Student: The target is a DNA (cytosine-5-)-methyltransferase from Cyanophyceae: MKHKLIDLFAGAGGLTTGFHLAGFDSLCAVELEPKALATYRHNYPNTKVVNQDIRKVNPSELRETLGLRQEELTALIGGPPCQGFSRNIPAGYRYLDDSRNQLHRTFLEFVQEFKPLYVVMENVPEILKAYDGVVKNEITEQLEKQGYKVISESLNSANYGVPQTRSRAFFLASLDKTPQLSEPTHFGDIRGDYRNVKSCNQLDLLKSDIAILNHS

The starting design is a 64-residue minibinder: MVEITVRTDASEEEREILEEFAREYERALNEGREISLEEILKASTHIQALLESGVEVTVEIREV

Predicted complex (target, then binder):
Amino acid sequence: MKHKLIDLFAGAGGLTTGFHLAGFDSLCAVELEPKALATYRHNYPNTKVVNQDIRKVNPSELRETLGLRQEELTALIGGPPCQGFSRNIPAGYRYLDDSRNQLHRTFLEFVQEFKPLYVVMENVPEILKAYDGVVKNEITEQLEKQGYKVISESLNSANYGVPQTRSRAFFLASLDKTPQLSEPTHFGDIRGDYRNVKSCNQLDLLKSDIAILNHS
Amino acid sequence: MVEITVRTDASEEEREILEEFAREYERALNEGREISLEEILKASTHIQALLESGVEVTVEIREV
């Protein structure tokens, strides 16, 4: 496994598992609910698990504990829970400054500290239209201020024939290229750091991914 | 080369879907074919719903 992720609202690991199927390795998972984290721990026994309220986790201390420099993490992923949306908001309302939305602000503070190559933030679909787009715009603007190119989309899992339609919103951000849902994903190290590790077959598979990224 | 194995207590229909994911992604990884972000997130959404309903889903990737 050559691409690393951290899952900040890990739950039982659904978001992690989709990335795991694509060859990502989970470095760390943060989750407050012990039953969900027990499932995560069972599925990812080598992942560092943090069973704590993420608002009490110091991002700098976690990054240093994991031995990561800024921009060394491939992906920071998670789905901070929504607190619900009021129909009436004051003029000049700032979603990320509201004490009720601390979890989204906390996620963005971890993005600032880790500066991952990619950000994937999962939410209920309603977040994209909440408060006449104020929430979407604030999250997008904050990520752009940090140097990311950002898209947001709603995705539906209906193509897999499930009994229920399952839709989720995603904010997708990258330091390099604007993310695209339908295009092949360029998660690899653009500068070819992969080429310094040539001792195993997994690294040869990573070379194939890096070759795609070297089209520039 | 890698081998992807899925273990689940899901219904037979759901197990076949998960195993199809595994076969497709196994092939992609072994051939160096890119997996789109859309494919990753749709699989994540599907698996997350299964896990939230109490269904066990375990994915192992092994070098062979």
């Amino acid at each position: 496994m050559k691409h690393k992720l951290i899952d900040l609202f890990a739950g039982a690991g659904g978001l992690t598992t989709g990335f795991h199927l694509a060859g990502f390795d989970s470095l760390c998972a943060v989750e407050l609910e012990p039953k969900a984290l027990a499932t995560y721990r069972h599925n990812y026994p080598n992942t560092k698990v943090v069973n704590q309220d993420i608002r009490k986790v110091n991002p700098s201390e976690l990054r240093e504990t994991l031995g990561l420099r800024q921009e060394e993490l491939t992906a920071l992923i998670g789905g901070p829970p929504c607190q619900g949306f009021s129909r009436n908001i004051p003029a000049g309302y700032r979603y990320l400054d509201d004490s009720r939305n601390q979890l989204h602000r906390t996620f963005l503070e971890f993005v600032q500290e880790f500066k991952p190559l990619y950000v994937v933030m999962e939410n209920v679909p309603e977040i994209l239209k909440a408060y006449d787009g104020v929430v979407k715009n604030e999250i997008t603007e904050q990520l752009e201020k940090q140097g990311y190119k950002v898209i947001s989309e709603s995705l539906n899992s209906a193509n897999y024939g499930v009994p229920q339609t399952r839709s989720r919103a995603f904010f997708l951000a990258s330091l390099d290229k604007t993310p695209q849902l339908s295009e092949p994903t360029h998660f690899g190290d653009i500068r070819g750091d992969y080429r310094n590790v040539k001792s195993c077959n997994q690294l040869d598979l990573l070379k194939s991914d890096i070759a795609i990224l070297n089209h520039s | 080369m890698v081998e992807i194995t899925v273990r689940t207590d899901a219904s037979e229909e759901e197990r076949e879907i998960l195993e199809e994911f595994a076969r497709e992604y196994e092939r992609a990884l072994n051939e160096g074919r890119e997996i789109s972000l859309e494919e990753i997130l749709k699989a994540s959404t599907h698996i997350q719903a299964l896990l939230e309903s109490g269904v066990e889903v375990t994915v192992e990737i092994r070098e062979v």

How does it sit?

Tutor: Every structure and outcome here is a prediction from modeled complexes, not a measurement. The binder's second helix runs along the target, with L37, I40 and L41 covering a hydrophobic patch that includes target F19, L155, F170, L172 and L181. Further along, binder S44 hydrogen-bonds to the backbone of target L15 and G18. The binder's first helix contacts target L21 and Y160, and its second strand hydrogen-bonds to target H20 and N43.

Student: Taking this as the parent sequence, what do the substitutions E38M, I40Y and I47V do?

Tutor: That candidate is far inferior by the score. In the second helix, M38 loses a backbone hydrogen bond with target L181, Y40 trades target F187 for F24, and V47 adds target G14. The pose shifts, possibly to accommodate the bulky tyrosine, but no substitution is tested alone.

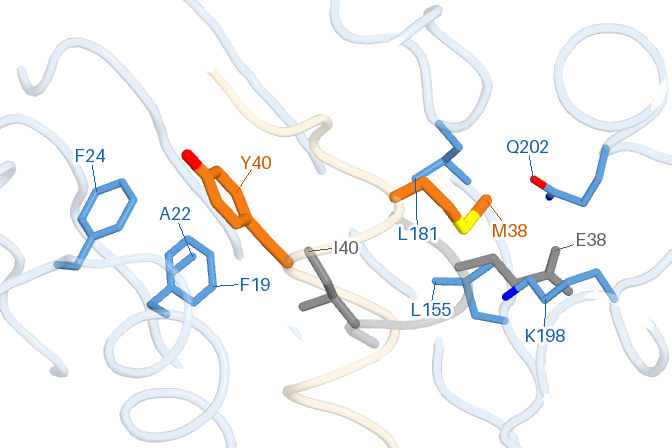
Binder I40Y and E38M, with old side chains gray and new ones orange, near target F19, F24 and L181 in blue. These views use one predicted model apiece and draw its polar contacts as dashes; only those that persist from model to model count as bonds in the text.

Student: What about I17Y, L29F and I35F?

Tutor: The score is essentially unchanged. In the first helix, Y17 gains a hydrogen bond to the backbone of target G161, while F29 only grazes the target. Loop residue F35 keeps isoleucine's backbone bonds with target T185. The added contacts bring no evident benefit, and the parent sequence stays.

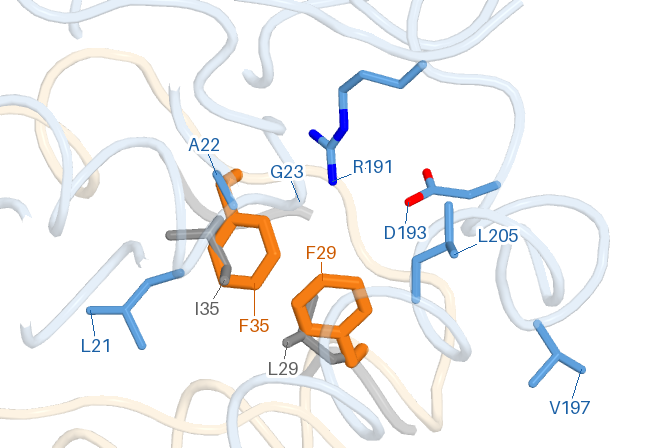
Binder I35F and L29F beside target L21, A22 and G23.

Student: And S44A with I47V?

Tutor: The pair is inferior by the score. Alanine still touches target L15 but lacks the hydroxyl that bonds to the target backbone, and V47 stays against target T17. The missing hydrogen bonds may matter here, though the pose also moves.

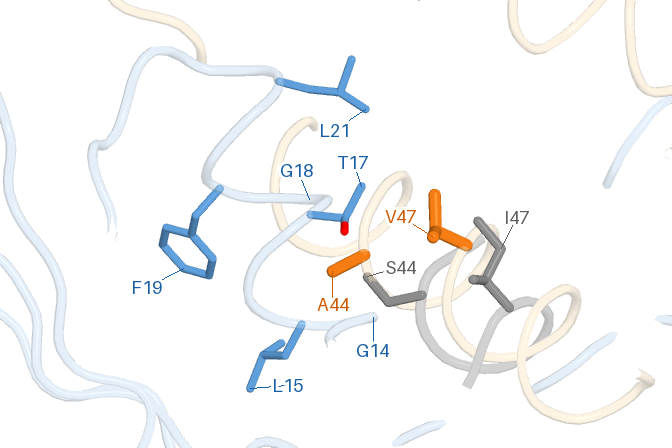
Binder S44A and I47V near target L15, T17 and G18.

Student: How do L29F, I47V and A49I fare?

Tutor: They score about level with the parent sequence and are not kept. In a shifted pose, F29 reaches target L213, V47 adds target G14, and I49 adds target R168. Losses elsewhere, including binder V59's hydrogen bond to target H20, may offset this.

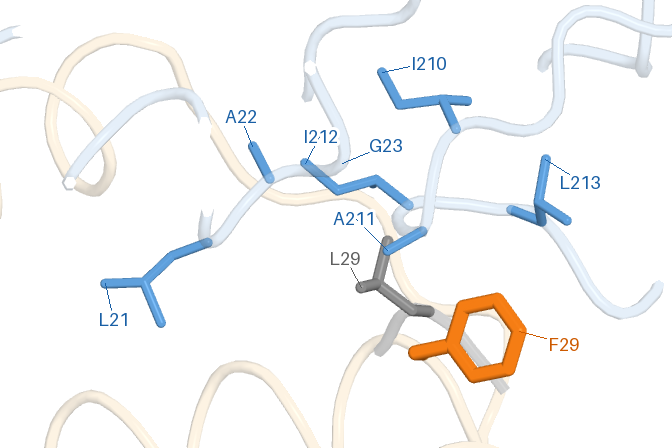
Binder L29F with target L21, A22 and L213.

Student: What happens with L37P, I40A and L41I?

Tutor: The score hardly moves, so the parent sequence stands. P37 leaves target L181 and F187 for F24 and Y118, while A40 retains only target F19. I41 loses target L155 but gains V120 and L181. The helix seems to find a comparable seat on the hydrophobic patch.

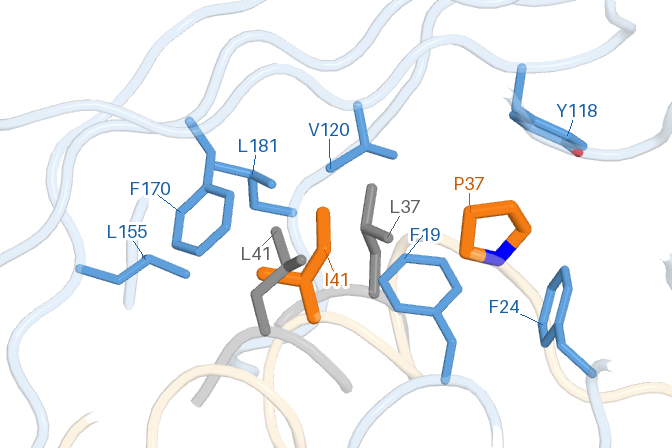
Binder L41I and L37P among target F19, Y118, V120 and F170.

Student: And G32Y with S36F, in the loop between the helices?

Tutor: By the score, this candidate is inferior. Position 32 makes no lasting target contact before or after. F36 reaches target H186 and D209, where serine only skimmed the surface, but the pose shifts and binder E34 loses target P184. Large rings may suit this loop less than small residues do.

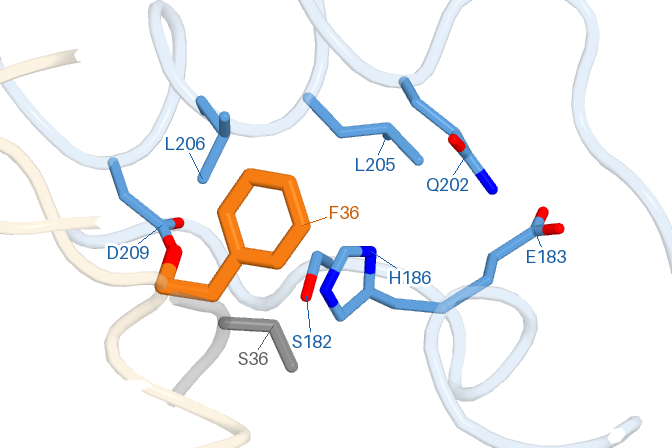
Binder S36F near target H186 and D209.

Student: What do F21M and L29M do in the first helix?

Tutor: They are superior by the score, and both enter the parent sequence. M21 keeps the contact with target Y160 and adds target L21, perhaps because a flexible side chain fits between them more easily than a ring. M29, like leucine, only brushes the target. The contacts point toward M21, without isolating it.

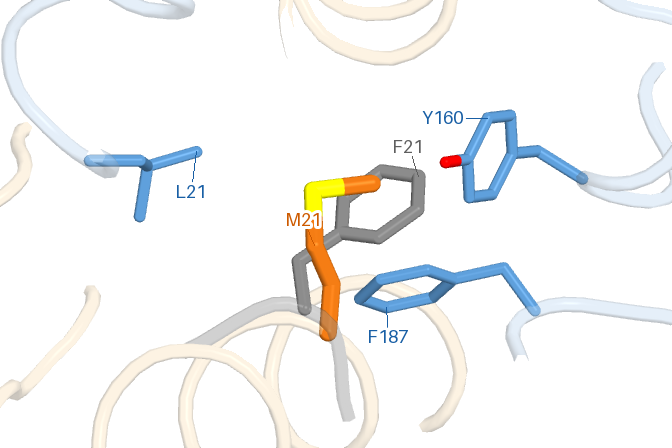
Binder F21M with target L21, Y160 and F187.

Student: On that parent sequence, what about L37P and L41I?

Tutor: The result is inferior by the score. P37 gives up leucine's packing against target L172 and L181, and I41 loses target F19, so less of the patch is covered. This pair was tolerated alongside I40A in the starting design, which suggests that its cost depends on the surrounding sequence.

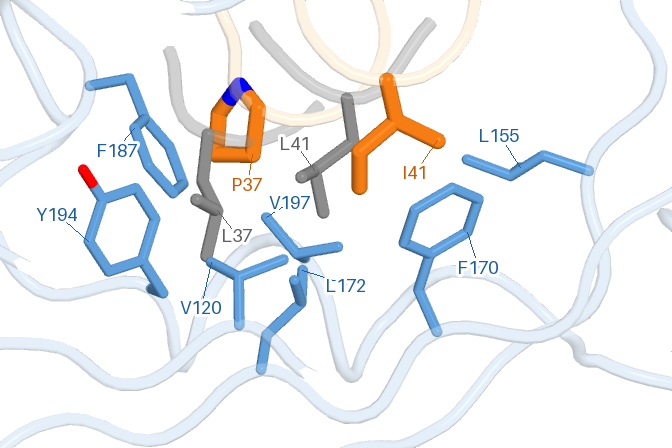
Binder L41I and L37P near target L155, F170 and L172.

Student: And I17S with I40L?

Tutor: This candidate is inferior by the score. The small, polar S17 largely lets go of target Y160. L40 keeps target F19 and A22 and adds G18, but its binder neighbor L41 loses target F19. Either loss of hydrophobic packing could contribute.

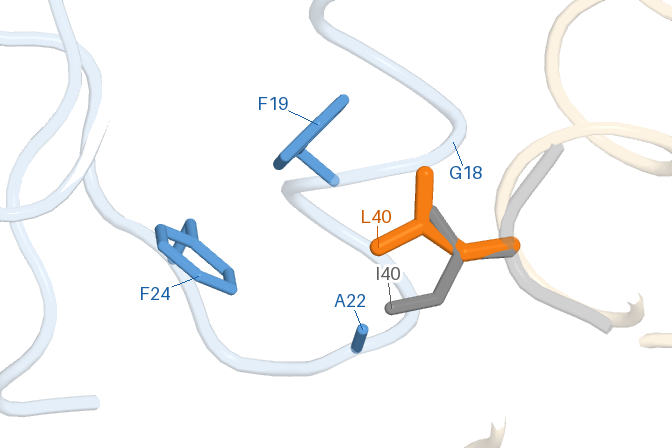
Binder I40L beside target G18, F19 and A22.

Student: What comes of Y25L, A43G and E52Q?

Tutor: Together they are far inferior by the score. L25 still meets target L21, and position 43 stays marginal to the interface, although glycine could destabilize the second helix. In the current parent sequence, E52 forms a salt bridge with target R166. Neutral glutamine leaves only a hydrogen bond, another plausible cost.

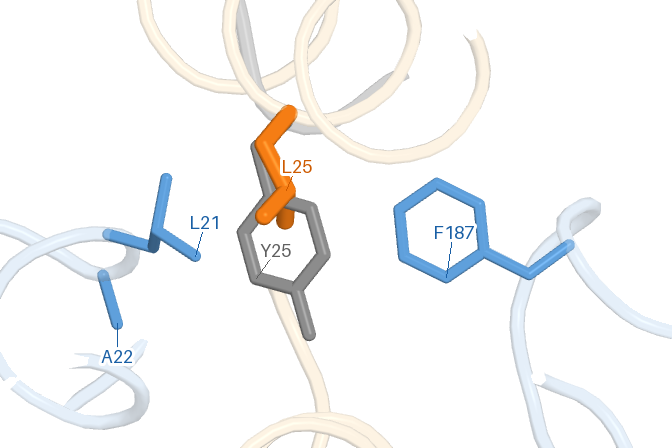
Binder Y25L near target L21, A22 and F187.

Student: How about E39Q and L41F?

Tutor: They come out inferior by the score. Position 39 scarcely reaches target Y160 either way. F41 keeps leucine's partners and adds target V120, but the pose shifts and binder E38 stops packing against target L181. The ring may be too large for the original seating.

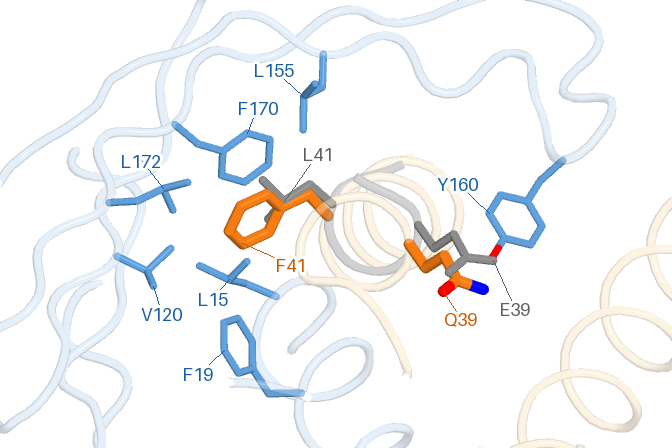
Binder L41F and E39Q with target F19, V120, Y160 and F170.

Student: What about Y25F, T45M and L51F?

Tutor: This candidate is superior by the score and becomes the parent sequence. Where threonine met target S157 and R166, the longer M45 lies against target L155, S157, R168 and F170, plausibly extending the hydrophobic coverage. F25 adds target A22 to L21, and F51 adds target G14 to A12 and G13. The gain belongs to the three as a group.

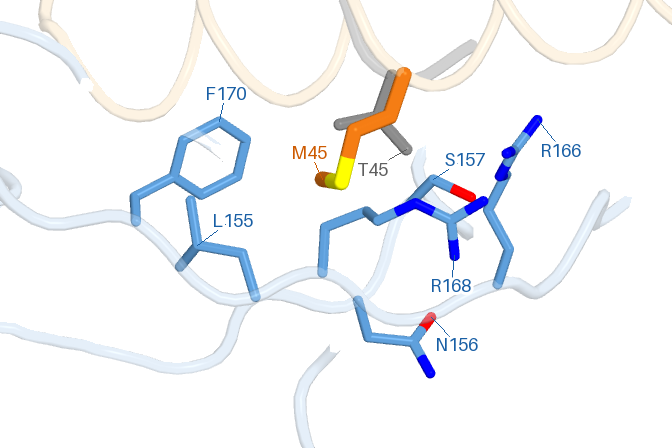
Binder T45M among target L155, S157, R168 and F170.

Student: What if M29L and F51L restore those leucines?

Tutor: The score is much the same, and the parent sequence is retained. L29 touches target A22 and G23 as methionine does, while L51 keeps only target A12. This hints that the preceding gain owes more to binder F25 or M45 than to F51.

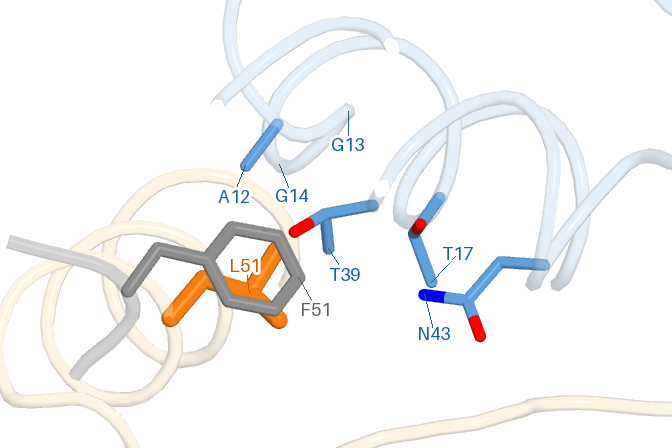
Binder F51L beside target A12, G13 and G14.

Student: And I40R, Q48I and E52G?

Tutor: By the score they are far inferior, and the binder adopts a different pose. R40 brings a charge to a hydrophobic site and loses target F19. I48 gives up glutamine's hydrogen bond to the backbone of target G14 and lands by target F19 and F170. G52 cannot form the salt bridge with target R166. Any of these could drive the rearrangement.

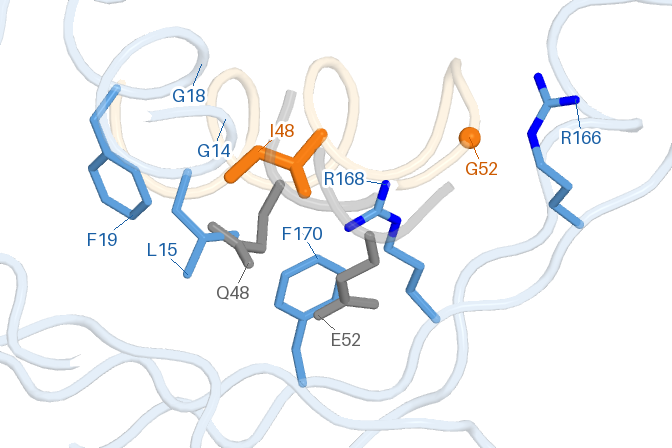
Binder Q48I and E52G, with the old binder overlaid on the new pose, near target G14, F19, R166 and F170.

Student: What do L37F and I61V give?

Tutor: Roughly a tie by the score, so neither is kept. F37 holds target F19 and L172 and exchanges L181 for Y118 and V120. In the second strand, the shorter V61 keeps target H20 but loses L21, which binder I4 now contacts.

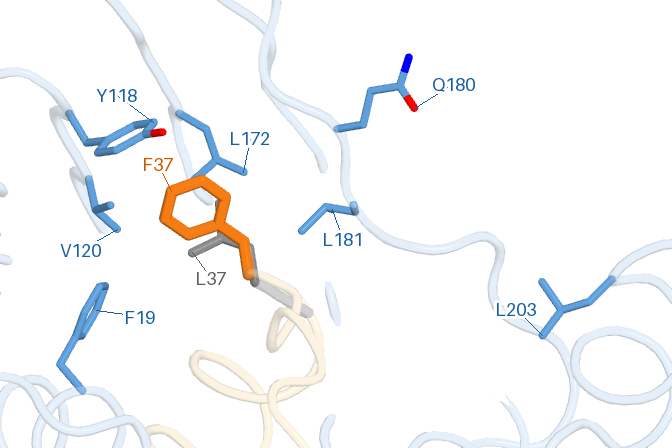
Binder L37F among target F19, Y118, V120 and L172.

Student: And S44A with V59I?

Tutor: There is no clear change in the score, and the parent sequence stays. I59 preserves valine's contacts, including the backbone hydrogen bond to target H20. A44 again loses serine's hydrogen bonds, so these appear dispensable in this setting.

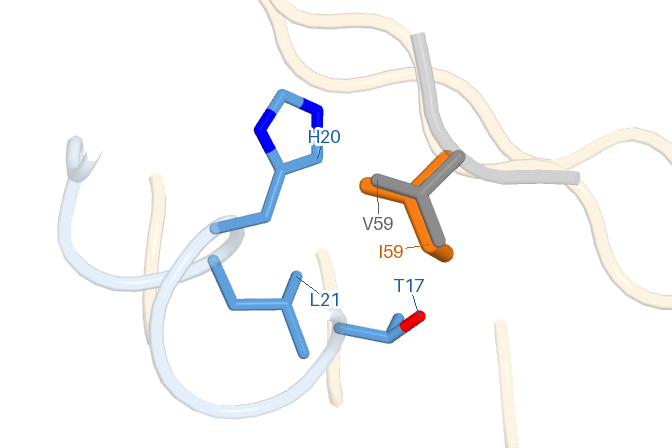
Binder V59I beside target T17, H20 and L21.

Student: How do E24D, L37D and I61Q fare?

Tutor: They score on a par with the parent sequence and are not carried forward. Position 24 goes from marginal contact to none that persists. D37 loses target F19 and L181 but hydrogen-bonds to target Y118, while Q61 replaces packing with hydrogen bonds to the backbone of target H20 and L21. Polar partners may compensate for the lost packing.

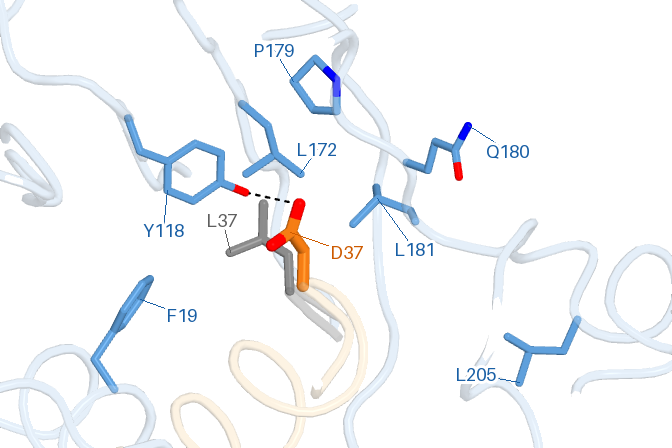
Binder L37D near target F19, Y118 and L172.

Student: What about S36G, A49E and V57I?

Tutor: The score stays about even, so these are not adopted. Loop position 36 has no stable target contact either way. E49 only grazes target R166, which alanine packed against, despite their opposite charges. I57 keeps the hydrogen bond to target N43, which uses the binder's backbone rather than its side chain.

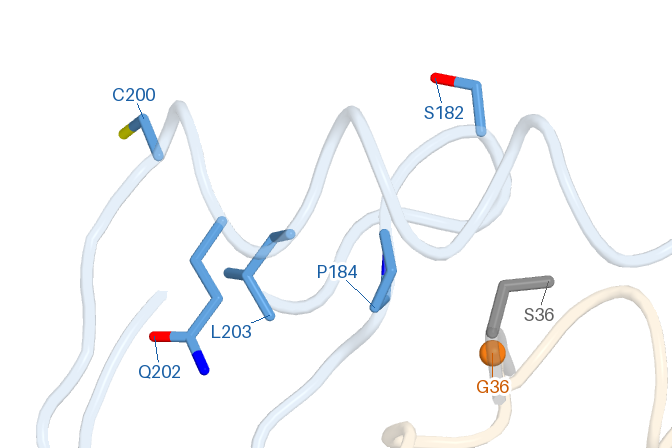
Binder S36G with target S182, P184 and Q202.

Student: Which design is best overall?

Tutor: The one carrying F21M, Y25F, L29M, T45M and L51F. It is far superior to the start by the score, and its interface is predicted with confidence. Its sequence is: MVEITVRTDASEEEREILEEMAREFERAMNEGREISLEEILKASMHIQALFESGVEVTVEIREV

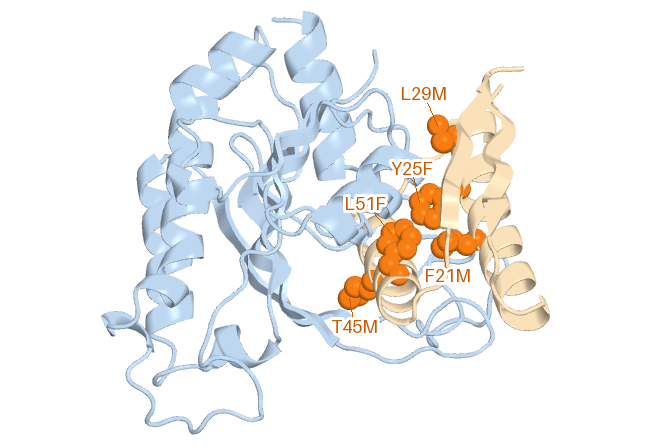
The whole final complex, with the target pale blue, the binder pale orange and the side chains changed from the start as orange spheres.

Student: So what does this target want from a binder?

Tutor: The predictions favor a helix that lays aliphatic side chains, binder I40, L41 and M45, across target F19, L155 and F170. They also favor hydrophobic residues such as binder M21 and F25 against target L21, and probably an acidic residue at binder 52 facing target R166. Backbone hydrogen bonds from binder 57 and 59 to target N43 and H20 survive with valine or isoleucine. Binder 37 and 61 can accept polar side chains that find partners.

The predictions disfavor candidates with tyrosine, arginine or even leucine at binder 40, a ring at 41, rings at loop positions 32 and 36, or no charge at 52. Because every candidate combines substitutions, these preferences for single positions remain inferences.